Substitutions in a minibinder against a PH domain-containing protein

The target is a PH domain-containing protein from a Saprospiraceae bacterium.

Target sequence: MGDNLFPEYSEQFLEDADHEKKWLAIIQQRVEELLEKDPGLLFSHLYRLDVEESILQSILKNVSANQLPTAISEEIWKRQKARIMSRKNNPQGWILDSDF

Starting binder sequence: SMSFKRLVRILLRFLQHVDIDEEDRELVDEVKKDADEDKFDDEELEKFKKLLKKIMKKIPDEPRIMFQFMMVLAEQLIEQIDEILEERRQ

The two are predicted to dock like this:
């Protein structure tokens, strides 16, 4: 919930190209809205999603402003996919385990 | 992809973070109004381009994401204004 400016990707649809495409379209539209309405919120939220500041700086350096929503959406997808793969590789719940 | 007028609106929201002169503020208000109607004449575009260059000089030279974002917006808008004006000469 704290990271929920964007819908989460359900791992049951991993490798489902149609679902991935629809999710990316939704994310891109929301990134466009945030860039227009509150870009500070967008960038701080990307930091909370573990998108490194150096990655954002590289995007801003290399991508034209009208293509920023696509580039940022791809980074959000990379973070979602990394979270899903981390849970699958560590099914013991090491992120949710009370020991930590 | 974002249209020219959406990029204008985004930059205008960022201007809250930049100290601008009163005369430039009047131009900002006019640009804001005309962006909603998609009605920019050549004189207004030339004035807006000059304002964008002035704003770029005022952006702090710090590695903050918001400052880099504003610089990218201003550069893209200047390029698009130049393209619009060149096309209108045809």
């Amino acid at each position: 919930m704290g990271d929920n400016l964007f819908p989460e990707y359900s791992e049951q649809f991993l490798e489902d190209a149609d679902h991935e495409k629809k999710w990316l379209a939704i994310i891109q539209q929301r990134v466009e809205e945030l860039l227009e309405k509150d870009p500070g919120l967008l960038f701080s939220h990307l930091y909370r999603l573990d998108v490194e500041e150096s990655i954002l700086q590289s995007i801003l350096k290399n991508v034209s402003a009208n293509q920023l929503p696509t580039a940022i959406s791809e980074e959000i997808w990379k973070r979602q996919k990394a979270r899903i793969m981390s849970r699958k590789n560590n099914p013991q719940g090491w992120i949710l385990d009370s020991d930590f | 992809s974002m249209s020219f007028k959406r990029l204008v609106r985004i930059l205008l929201r960022f201007l809250q973070h930049v100290d601008i002169d009163e005369e430039d503020r009047e131009l900002v208000d006019e640009v804001k109004k005309d962006a909603d109607e998609d009605k920019f004449d050549d004189e207004e575009l030339e004035k807006f381009k000059k304002l964008l260059k002035k704003i770029m000089k005022k952006i702090p030279d710090e590695p903050r994401i918001m400052f880099q974002f504003m610089m990218v917006l201003a550069e893209q808008l200047i390029e698009q204004i130049d393209e619009i004006l060149e096309e209108r000469r045809q």

Every structure and binding outcome here is a computed prediction, and nothing has been measured.

1. What does p.Gln68Leu do to the starting binder, which serves as the first reference? Gln68, in the binder's fourth helix, lies against target Gln57. Prediction: Binding is about the same, and the reference stays. Leucine keeps that contact and reaches target Leu60, while small contacts come and go elsewhere. The added hydrophobic contact apparently brings no net benefit.

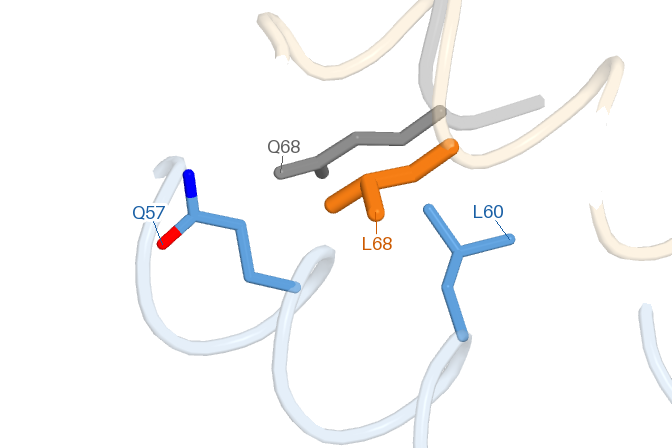
The p.Gln68Leu substitution near target Gln57 and Leu60, with the old side chain in gray, the new one in orange and target residues in blue. Throughout, dashed lines are the polar contacts of just the one model drawn; the text counts only contacts that most of the models share.

2. What happens with p.Leu7Ala? Leu7, in the binder's first helix, rests on target Ala65. Prediction: The loss is large, and the variant is dropped. The binder can no longer be placed reliably on the target. A lone methyl group may be too short to fill the space beside Ala65 or to support the binder's own helices.

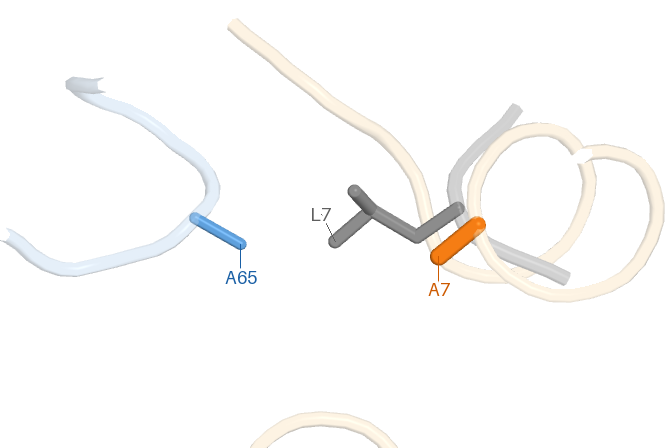
The p.Leu7Ala substitution with target Ala65.

3. How do p.Met2Leu and p.Leu7Gln fare together? Met2, in the binder's opening loop, touches target Leu35 and Pro69 and forms a backbone hydrogen bond with target Asn66. Binder Leu7 meets target Ala65. Prediction: The pair is expected to make a stronger binder and becomes the reference. Leu2 keeps the hydrogen bond and the Pro69 contact, and leans on Asn66 in place of Leu35. Gln7 still reaches Ala65, suggesting that length matters more than hydrophobicity at this position. Neither substitution can be credited alone.

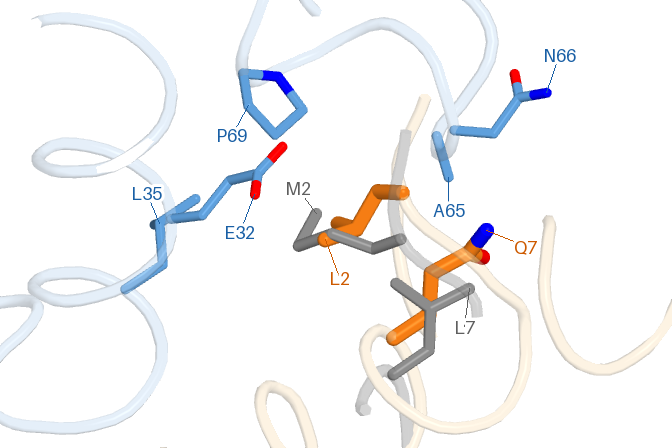
The p.Met2Leu and p.Leu7Gln substitutions with target Glu32, Leu35, Ala65, Asn66 and Pro69.

4. What is the effect of p.Phe69Trp? Phe69, in the binder's fourth helix, sits among the hydrophobic target residues Leu35, Phe43, Leu60 and Leu68. Prediction: The effect is strongly negative, so Phe69 stays. Tryptophan keeps these neighbors and even adds target Ile72, so lost contacts do not explain the result. Its larger ring system may crowd the pocket, or bury a polar nitrogen without a partner.

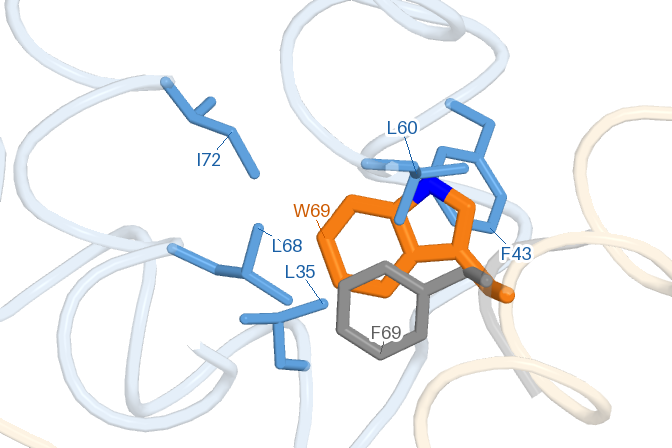
The p.Phe69Trp substitution amid target Leu35, Phe43, Leu60, Leu68 and Ile72.

5. How does p.Gln76Lys compare with the reference? Gln76, further along the binder's fourth helix, touches target Ser64 and Ala65 and hydrogen-bonds to the backbone of target Val63 and Ala65. Prediction: There is little difference, and the reference is retained. Lysine keeps the bond to Val63 and the contact with Ala65 but gives up the rest. Another long hydrogen-bond donor seems able to serve here.

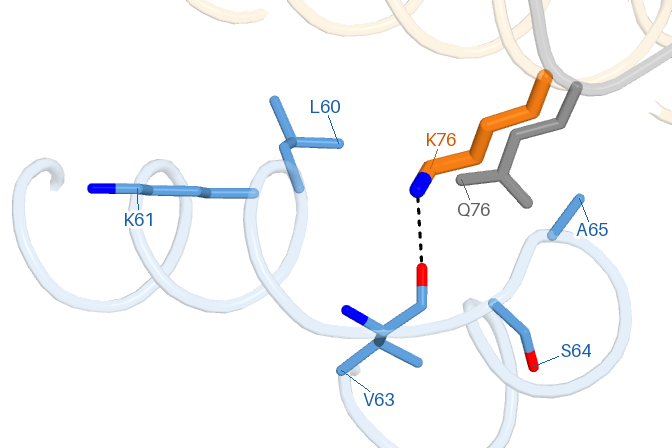
The p.Gln76Lys substitution near target Val63, Ser64 and Ala65.

6. What follows from p.Arg6Tyr? Arg6, in the binder's first helix, lies along target Glu32 and forms salt bridges with it and with target Glu36. Prediction: The substitution severely impairs binding and is discarded. No dependable bound arrangement emerges. Tyrosine cannot form salt bridges, but that need not be the cause, since a stiff, bulky ring may simply fit badly against this acidic stretch of helix.

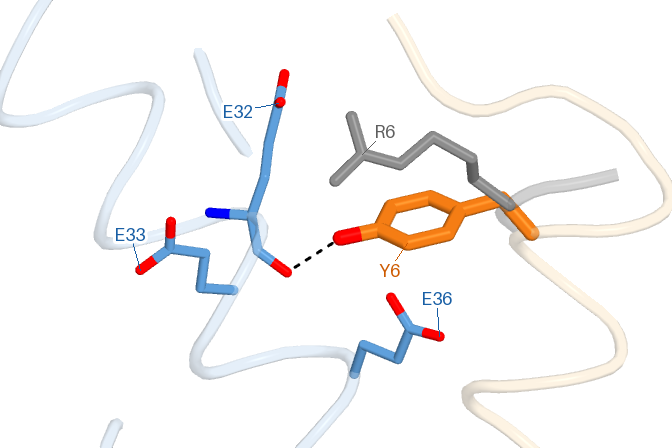
The p.Arg6Tyr substitution facing target Glu32, Glu33 and Glu36.

7. What about p.Arg13Tyr? Arg13, also in the binder's first helix, touches target Pro39. Prediction: The effect is neutral, and the reference is unchanged. Tyrosine finds no lasting partner on the target, while binder Met66 and Phe69 pick up contact with Pro39. They may compensate, or position 13 may contribute little to begin with.

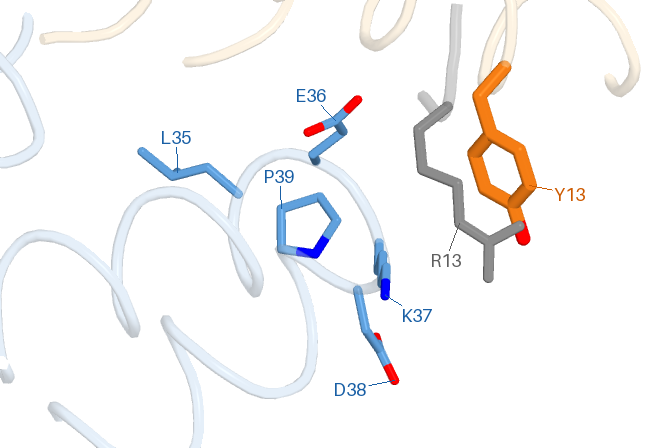
The p.Arg13Tyr substitution near target residues Leu35 through Pro39.

8. What does p.Arg13Gln do at the same position? The binder's arginine, still resting on target Pro39, gives way to a shorter, uncharged side chain. Prediction: Binding is again about level, and Arg13 remains. Glutamine touches target Glu36, Lys37 and Pro39 and hydrogen-bonds to the Lys37 backbone. Since neither gaining nor losing contacts here moves the outcome, the position is probably peripheral.

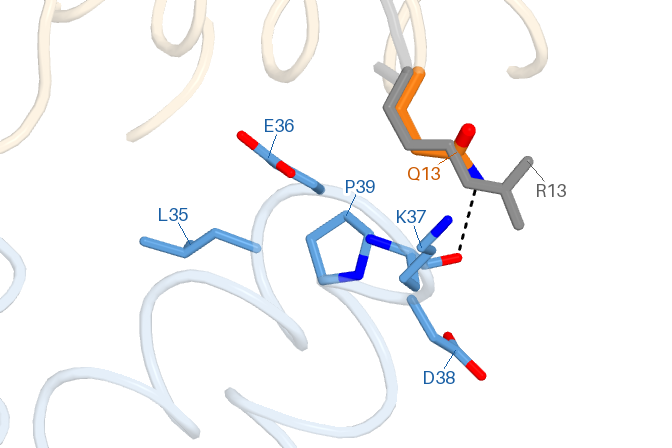
The p.Arg13Gln substitution beside target Glu36, Lys37 and Pro39.

9. How does the binder respond to p.Leu73Phe? Leu73, in its fourth helix, only grazes target Ala65. Prediction: This variant is superior by the score and becomes the reference. Phenylalanine settles against target Ala65 and Leu68, and binder Phe69 now reaches target Ile72. Binder Gln7 shifts from target Ala65 to Asn66, and binder Ile65 loses target Gln57 and Leu60. The ring likely fills hydrophobic space that leucine left open.

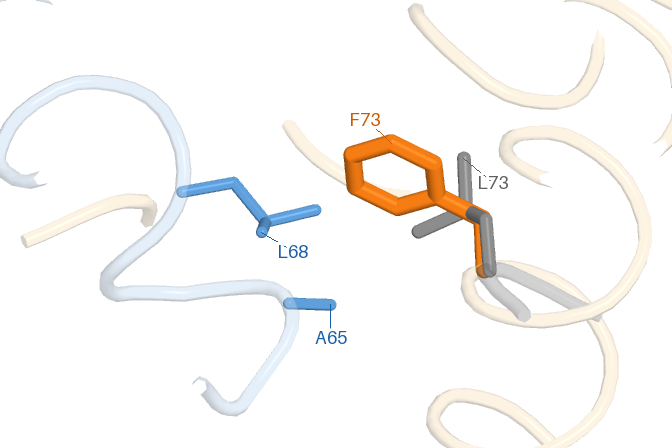
The p.Leu73Phe substitution with target Ala65 and Leu68.

10. What comes of p.Phe14Tyr? Phe14, in the binder's first helix, lies against target Pro39. Prediction: The variant is expected to be a weaker binder and is set aside. Tyrosine still meets Pro39, but binder Arg13 loses contact with target Lys37 and Pro39, and binder Gln7 with target Asn66. The added hydroxyl may be poorly accommodated in these nonpolar surroundings, nudging the helix out of place.

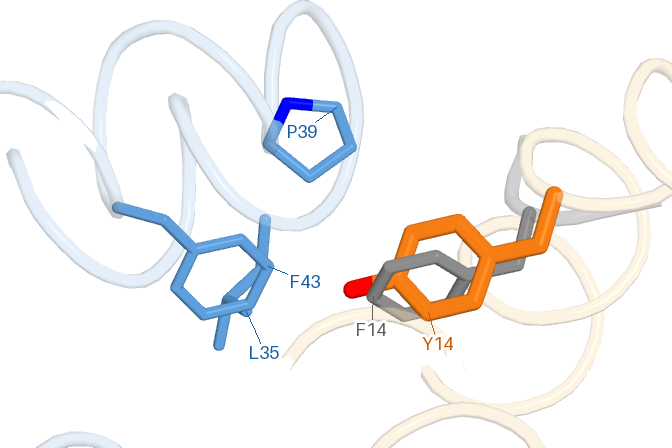
The p.Phe14Tyr substitution near target Leu35, Pro39 and Phe43.

11. What is the result of p.Arg6Ser? Binder Arg6 still forms its salt bridges with target Glu32 and Glu36. Prediction: There is no clear gain or loss, and Arg6 is kept. Serine makes no persistent contact with the target, so the salt bridges appear dispensable, as solvent-exposed ones often are. This points to the ring's bulk, more than the missing charge, as the trouble with tyrosine, although that variant was made on an earlier reference.

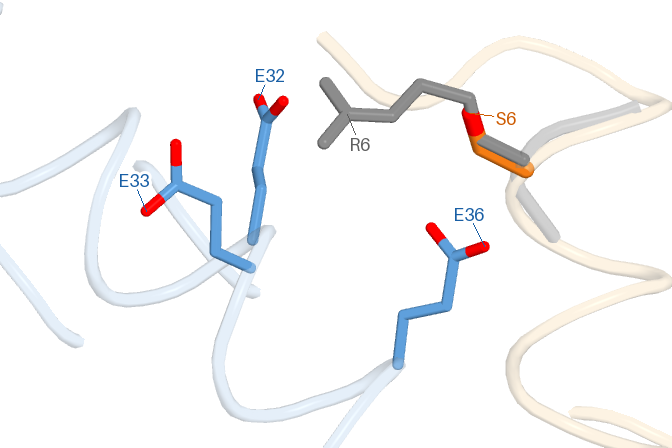
The p.Arg6Ser substitution opposite target Glu32, Glu33 and Glu36.

12. What do p.His17Tyr and p.Lys58Met do in combination? His17 is in the binder's first helix and Lys58 in its third, and neither consistently touches the target. Prediction: The variant roughly ties with the reference and is not adopted. Tyr17 just brushes target Gly40, and Met58 stays out of contact. Both positions seem too far from the main binding surface for these changes to matter much.

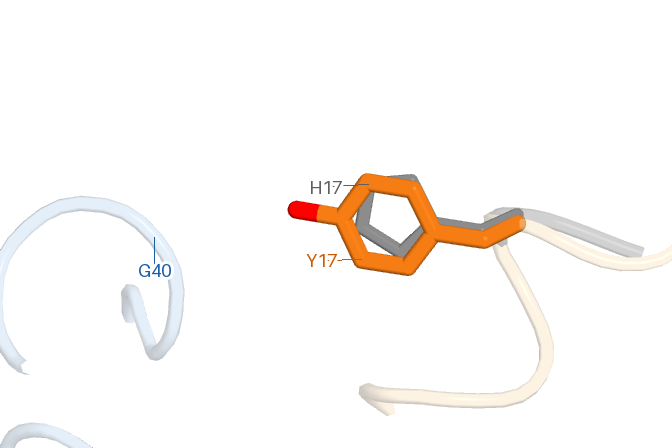
The p.His17Tyr substitution with target Gly40.

13. How does p.Arg13Gln behave now that the binder carries Phe73? In this reference, Arg13 touches target Glu36, Lys37 and Pro39 and hydrogen-bonds to the Lys37 backbone. Prediction: Binding is essentially unchanged, so the reference stands. Glutamine reproduces all of these interactions, which suggests that they do not need a positive charge.

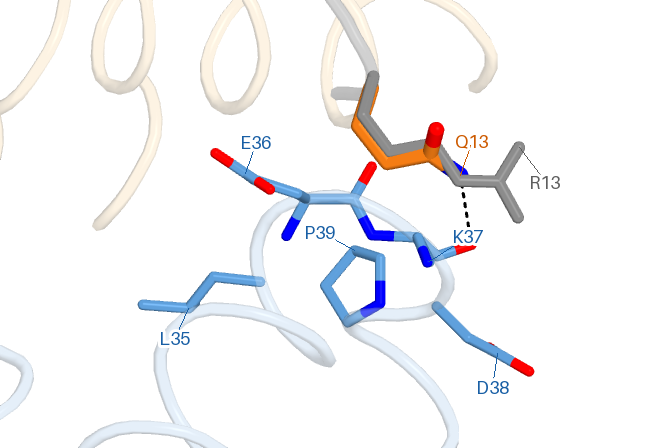
The p.Arg13Gln substitution alongside target Glu36, Lys37 and Pro39.

14. What happens when p.Leu2Val is paired with p.Arg9Trp? Binder Leu2 touches target Glu32, Asn66 and Pro69 and keeps its backbone hydrogen bond with Asn66. Arg9, in the binder's first helix, lies against target Glu36. Prediction: The variant is far inferior by the score and is rejected. Its position on the target becomes uncertain. Valine may be too short to anchor the loop, or tryptophan too bulky beside Glu36, but their effects cannot be separated.

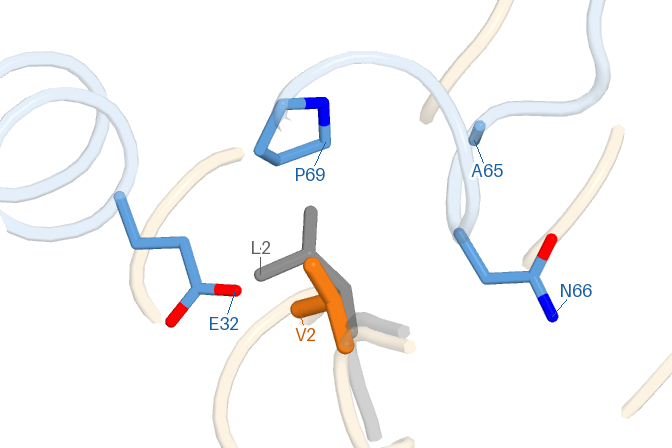
The p.Leu2Val substitution with target Glu32, Ala65, Asn66 and Pro69.

15. What does p.Arg89Ala do? Arg89, at the far end of the binder's fourth helix, has no regular contact with the target. Prediction: The effect is negligible, and the reference holds. Alanine makes no contact either, and this helix-friendly residue probably leaves the fold intact.

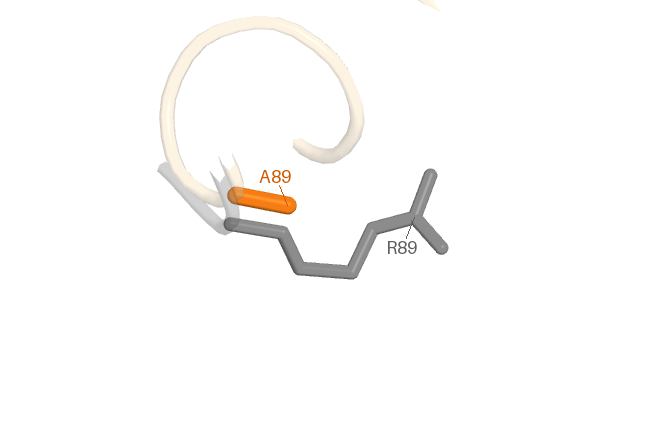
The p.Arg89Ala substitution, with no target residue near enough to be drawn.

16. How do p.Met66Lys and p.Phe73Tyr compare with the reference? Both sites are in the binder's fourth helix, where Met66 touches target Pro39 and Phe43, and Phe73 touches target Ala65 and Leu68. Prediction: Together they impair binding and are not kept. Lys66 loses hold of the target, while Tyr73 retains the ring's contacts and adds a hydrogen bond to the Ala65 backbone. Placing a charge by a hydrophobic patch is a plausible cause, though a cost from the tyrosine cannot be excluded.

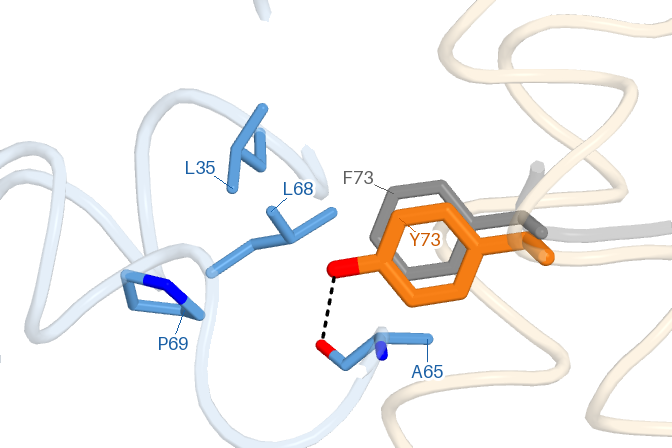
The p.Phe73Tyr substitution with target Leu35, Ala65, Leu68 and Pro69.

The best design overall is variant 9, which carries p.Met2Leu, p.Leu7Gln and p.Leu73Phe. It shows a large predicted gain over the starting binder, and its interface is modelled with confidence.

Final binder sequence: SLSFKRQVRILLRFLQHVDIDEEDRELVDEVKKDADEDKFDDEELEKFKKLLKKIMKKIPDEPRIMFQFMMVFAEQLIEQIDEILEERRQ

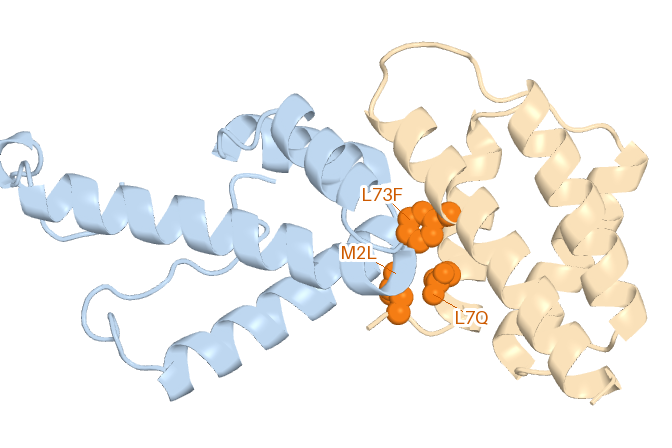
The whole final complex, with the target in pale blue, the binder in pale orange and the side chains that differ from the start as orange spheres.

What does this target want from a binder? The predictions favor closely fitted hydrophobic side chains on the binder's fourth helix. Phe69 occupies the pocket formed by target Leu35, Phe43, Leu60, Leu68 and Ile72, and Phe73 covers target Ala65 and Leu68. Binder Ile65, Met66 and Val72 extend this nonpolar surface, as do Ile10 and Phe14 from the first helix, though Ile10, Ile65 and Val72 were never varied. Near target Asn66, the favored pairing is binder Leu2, with its backbone hydrogen bond, and Gln7, with a side chain longer than alanine.

The polar rim looks more forgiving, with the binder accepting serine at 6, glutamine or tyrosine at 13, leucine at 68 and lysine at 76, all without predicted gain. The predictions argue against alanine at 7, tryptophan at 69 and tyrosine at 6 or 14, and against combining Val2 with Trp9 or Lys66 with Tyr73. Overall, they favor filling the hydrophobic site without crowding it over adding contacts around its edge.